A binder for this site on ribonuclease VapC from Gammaproteobacteria must cover a largely helical patch of leucine and phenylalanine side chains while accommodating the polar and charged groups around it.

Target sequence: MLDTNIVSYFFRKNETVLAKLNAISLENLCISSITAAELIYGAEKRKNAKLSEMVALFLASMEIYDWNYVVAQRYGKLRAELEKSGNVMGNLDLMIAAHALSQNCILVTNDNAFQMIQNLNIENWTLMK

Starting minibinder, 63 residues: YSYFRIVVRLFIRFFRRLRARGEDLDEEDEELIEVGRRFIRENIDEDSEEMEELIRLIRELAA

All structures and outcomes here are computed predictions, untested by experiment. The binder's first helix supplies most of the starting interface, with help from L32, V35 and R38 on its second. Each mutant is built on and compared with the incumbent, the best design so far.

## Mutant 1

The changes are S2G, Y3F, E27P and V35A. Binder S2 touches target L18 and N22, Y3 meets target F10, K13 and L18, V35 meets target E53, and E27 has no steady contact. With these swaps, the binder is predicted to bind about like the starting design, which stays. G2 loses target L18 but keeps its backbone hydrogen bond to N22, while F3 and A35 retain their predecessors' partners.

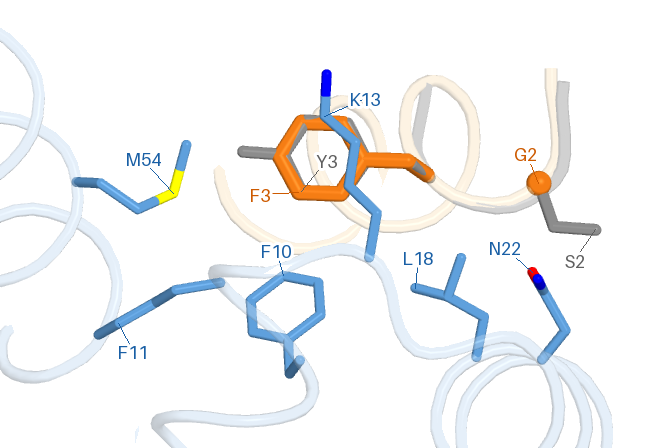
Y3F and S2G near target F10, L18 and N22, with old side chains gray, new ones orange and target residues blue. These views use one predicted model apiece and draw its polar contacts as dashes; only those that persist from model to model count as bonds in the text.

## Mutant 2

Y3F returns with I6V, L10M and D29E. Binder I6 rests on target F10, L18, L21 and N22, and L10 on target F10, L26, L57 and F58. D29 has no steady partner. This binder outperforms the incumbent in predicted binding, and all four changes carry forward. F3 adds target M54, M10 trades target L26 for S61, and V6 keeps only target F10 and L21. Flexible methionine may fit the patch better, but no change is isolated.

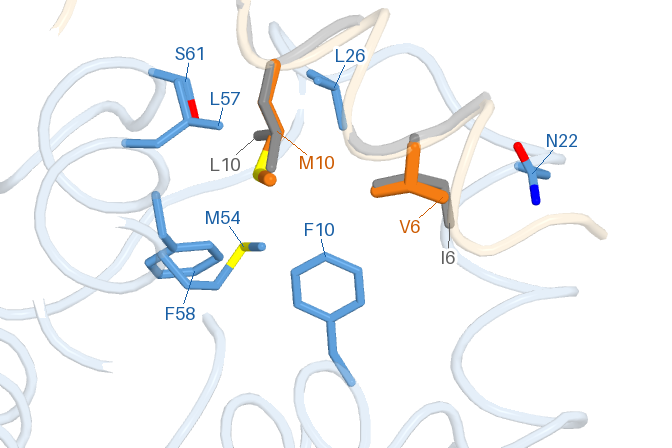
L10M and I6V near target F10, L26, L57 and F58.

## Mutant 3

F11A, F14L, R17Y and L32F replace residues that contact, respectively, target L57, A60, the M62 backbone, and A56 with L57. Predicted affinity falls sharply. No reliable bound arrangement emerges, so the cause is uncertain, though alanine would cover less of target L57.

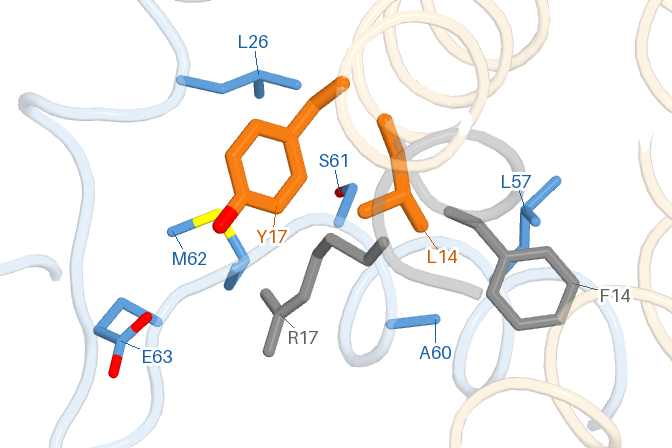
F14L and R17Y near target A60, S61 and M62.

## Mutant 4

F11N alone alters the first-helix phenylalanine lying against target L57. With this change, the complex is expected to form far less readily. The binder cannot be placed with confidence, suggesting that a small polar amide cannot replace a ring against leucine.

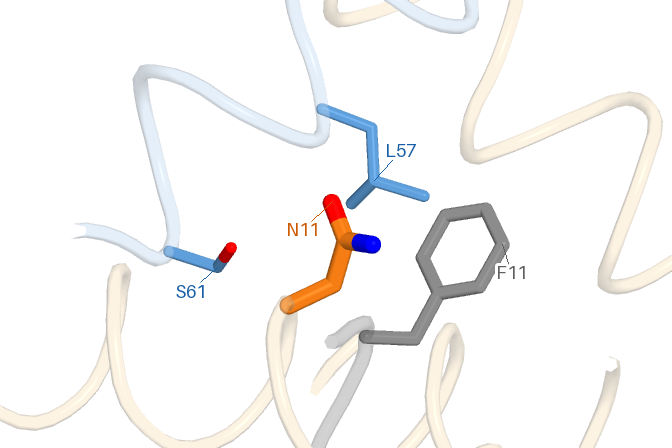
F11N, overlaid on the earlier design's pose, near target L57 and S61.

## Mutant 5

The changes are V8L, F11Y, F14V and V35A. Binder V8 has no steady contact, while F11, F14 and V35 touch target L57, A60 and E53, respectively. The swaps yield a stronger predicted binder, the new incumbent. Y11 and A35 keep those partners, V14 adds target S61, and R9 gains a hydrogen bond to the target N22 backbone. Tyrosine apparently preserves the ring packing that asparagine could not, though credit for the gain cannot be divided.

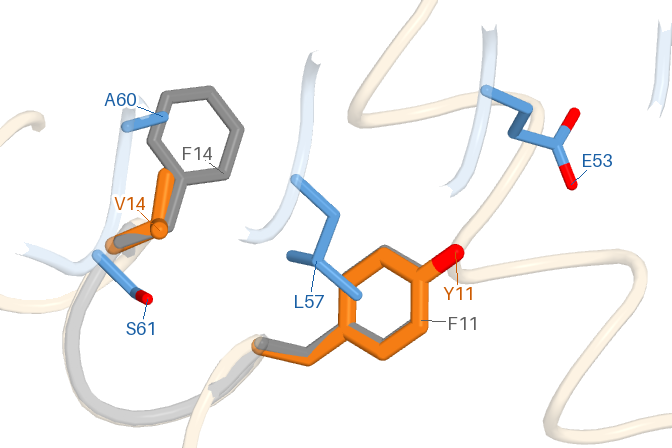
F14V and F11Y near target L57, A60 and S61.

## Mutant 6

This mutant combines S2A, V6T, R9Q and L32Y. Binder S2 and R9 hydrogen-bond to target N22, V6 meets target F10 and L21, and L32 covers target A56 and L57. It falls far short of the incumbent in modelled binding. Q9 loses the backbone bond and only grazes target L26, T6 trades target L21 for a hydrogen bond to N22, and Y32 shifts from target L57 toward A60. Lost nonpolar packing and the shorter reach of glutamine may both contribute.

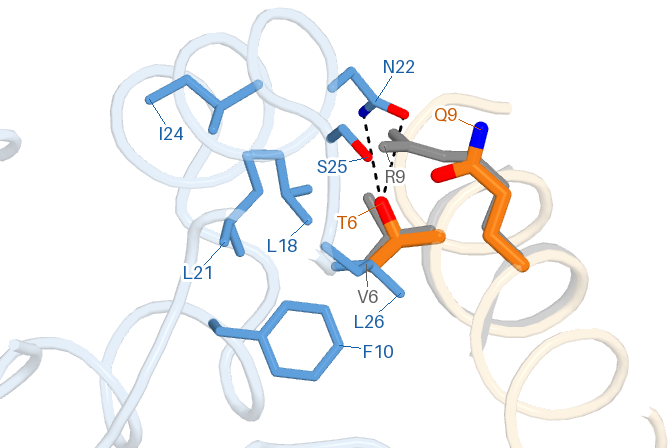
V6T and R9Q near target F10, L21, N22 and L26.

## Mutant 7

F3V, R9T, R13Y and R38N come together. Binder F3 covers target F10, K13, L18 and M54. R9 and R13 hydrogen-bond to the target backbone at N22 and S61, and R38 forms a salt bridge with target E53. Predicted affinity drops steeply, and no dependable pose is found. Removing three arginines and a ring plausibly costs both polar anchoring and packing.

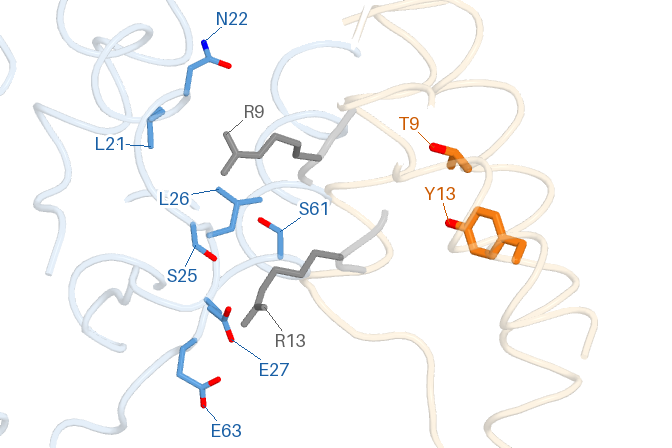
R13Y and R9T, overlaid on the earlier design's pose, near target N22, L26, E27 and S61.

## Mutant 8

The changes are F3Q, Y11F, V14Y and R19L. Binder F3 occupies the patch around target F10, Y11 touches target L57, V14 meets target A60 and S61, and R19 has no steady contact. The complex is predicted to form about as readily, so the incumbent stays. Q3 loses target M54 but hydrogen-bonds to the backbone of target F10 and F11, which may compensate. Binder F11 keeps target L57, and Y14 keeps only A60.

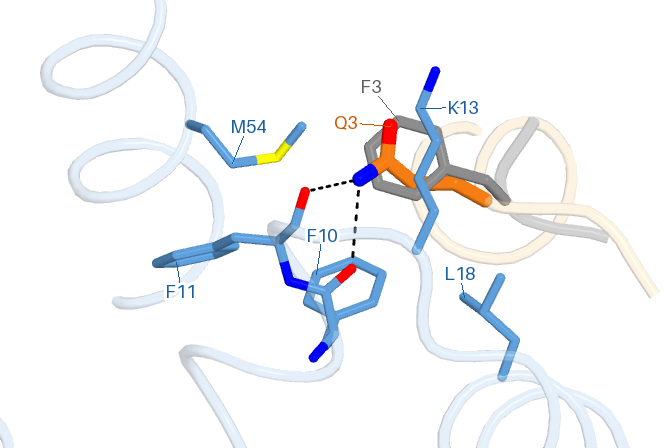
F3Q near target F10, F11, K13 and L18.

## Mutant 9

F3L, R5M, Y11S and R13F all lie on the first helix. Binder F3 and Y11 cover the nonpolar patch, R5 brushes target N22, and R13 contacts target L26, E27 and S61. These swaps leave a much weaker predicted binder, with no trustworthy placement. Serine at position 11 echoes F11N, although the other changes may also matter.

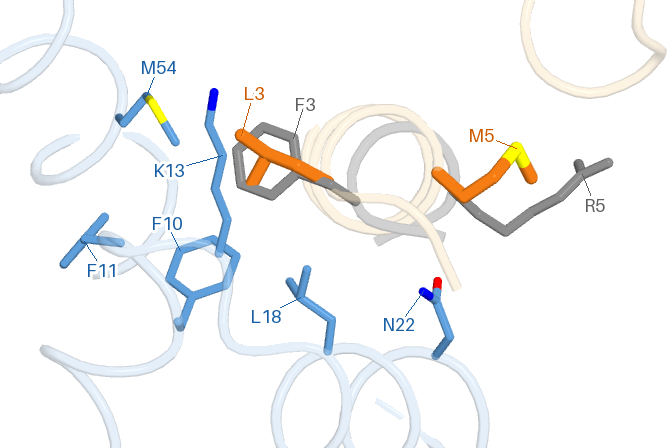
F3L and R5M near target F10, L18 and N22.

## Mutant 10

The changes are V7A, R9M, M10F and A35W. Binder V7 touches target M54, R9 the target N22 backbone, and A35 target E53, while M10 now meets target F10, L26, L57, F58 and S61. This binder greatly underperforms the incumbent in computed binding. The new phenylalanine keeps methionine's partners and W35 adds target A56, but A7 loses target M54 and M9 cannot donate a side-chain hydrogen bond. As in mutant 6, losing R9 is a plausible but unisolated cause.

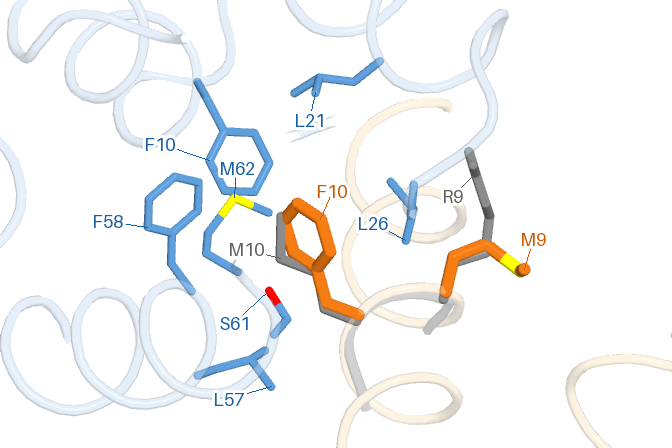
M10F and R9M near target L21, L26, L57 and F58.

## Mutant 11

Y1S changes the binder's N-terminal residue, which has no lasting target contact. Predicted affinity goes up, and this mutant becomes the incumbent. S1 has no steady partner either, so its contacts do not explain the gain.

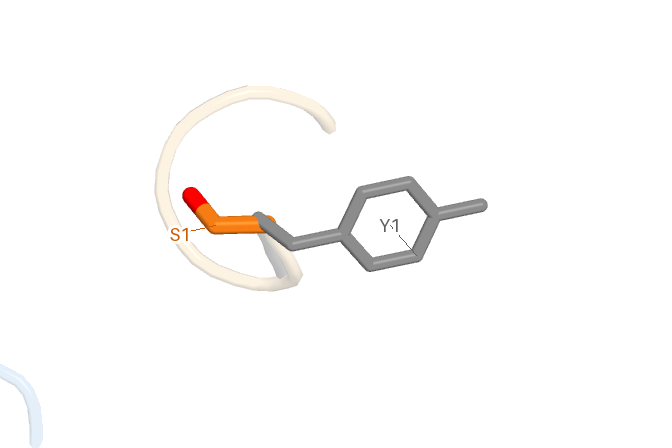
Y1S, with no target residue close enough to draw.

## Mutant 12

V14L enlarges a side chain resting on target A60 and S61. The complex is expected to form about as readily, and valine stays. Leucine touches the same residues, suggesting that extra bulk gains little here.

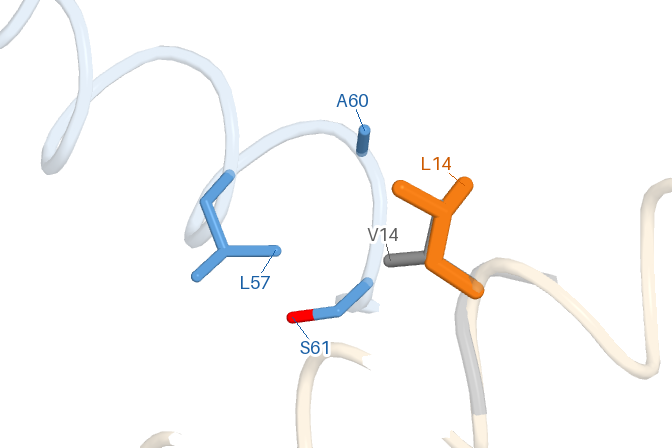
V14L near target L57, A60 and S61.

## Mutant 13

D24P alters a binder loop residue without a steady target partner. With proline swapped in, predicted binding roughly matches the incumbent's, and the change is not kept. P24 also makes no lasting contact, and the loop seems to tolerate its rigidity.

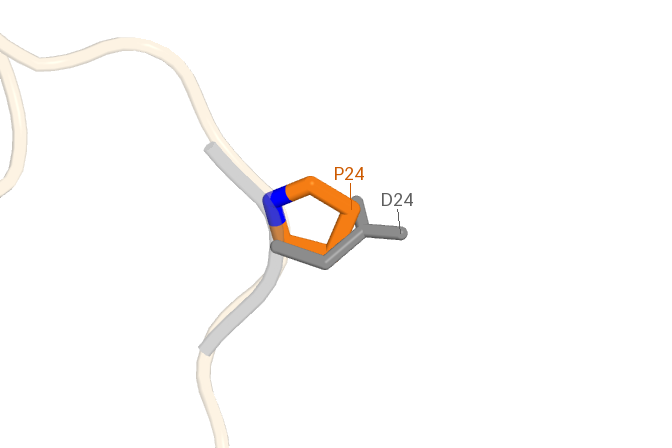
D24P, with no target residue near enough to show.

## Mutant 14

M10Y replaces the methionine set among target F10, L26, L57, F58 and S61. This binder trails the incumbent in predicted binding. Y10 keeps those partners and adds target M62, while R13 and R17 gain salt bridges to target E63 and R13 leaves target E27. The added contacts do not explain the decline, but burying a rigid, hydroxyl-bearing ring may be costly.

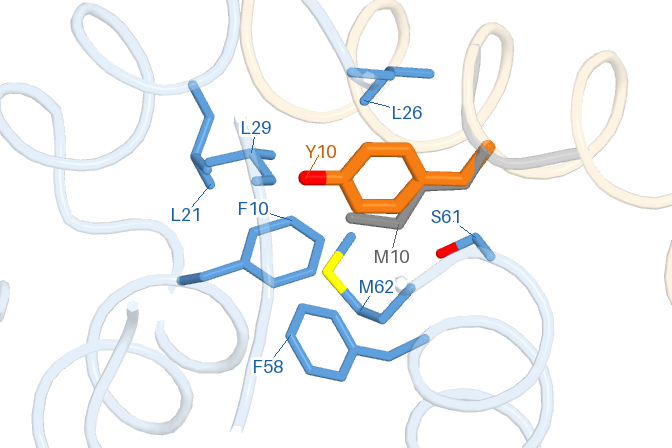
M10Y near target F10, L26, F58 and M62.

## Mutant 15

The changes are R5I, R9K, M10D and R17H. Binder R5 grazes target N22, and M10 fills the nonpolar patch. R9 now hydrogen-bonds to the target backbone at L21, N22 and I24, and R17 at A60 and M62. Predicted affinity falls greatly, leaving no credible pose. Burying aspartate is probably unfavorable, and lysine and histidine may not reproduce the arginines' bonds.

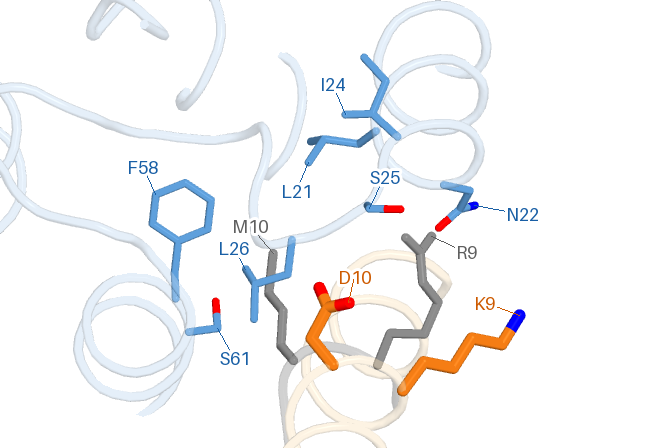
M10D and R9K near target L21, N22, L26 and F58.

## Mutant 16

This mutant carries F3H, M10K, R17K and L32I. Binder F3 and M10 both touch target F10, R17 bonds to the target backbone, and L32 covers target A56 and L57. The complex is predicted to form far less readily, and its geometry is unresolved. A charge at position 10 is again a likely contributor, though it is not tested alone.

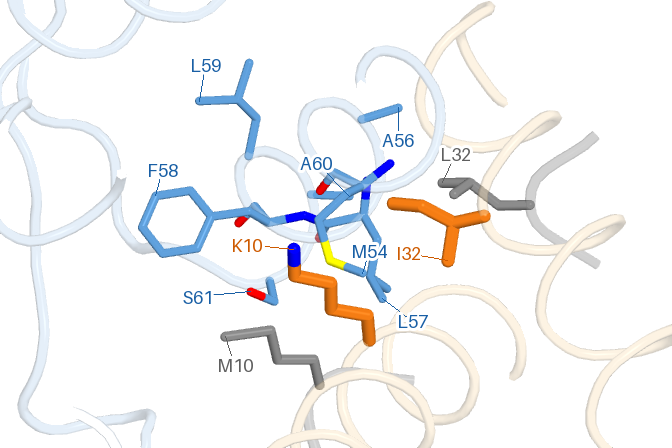
M10K and L32I, overlaid on the earlier design's pose, near target A56, L57 and F58.

## What the predictions favor

The best design is mutant 11, which carries Y1S, Y3F, I6V, V8L, L10M, F11Y, F14V, D29E and V35A. It is predicted to bind far better than the start, with a confidently modelled interface.

Final sequence: SSFFRVVLRMYIRVFRRLRARGEDLDEEEEELIEAGRRFIRENIDEDSEEMEELIRLIRELAA

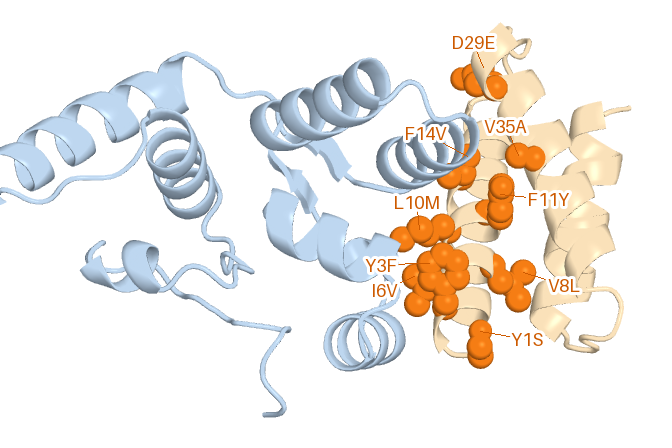
The final complex, with the target pale blue, the binder pale orange and side chains that differ from the start as orange spheres.

The predictions favor a nonpolar helical face over target F10, L21, L26, L57 and F58. At binder position 10, flexible methionine is preferred to tyrosine, and position 11 favors phenylalanine or tyrosine against target L57. F3, V6 and L32 extend this surface, although glutamine at position 3 is tolerated in one combination. Valine or leucine suffices at position 14.

Around this core, the favored designs keep R9, R13 and R17 hydrogen-bonded to the target backbone and R38 paired with target E53. Every mutant lacking one of these arginines, or carrying a charge at position 10, fares far worse, though always alongside other changes. The predictions argue against such substitutions and, most directly, against a small polar residue at position 11.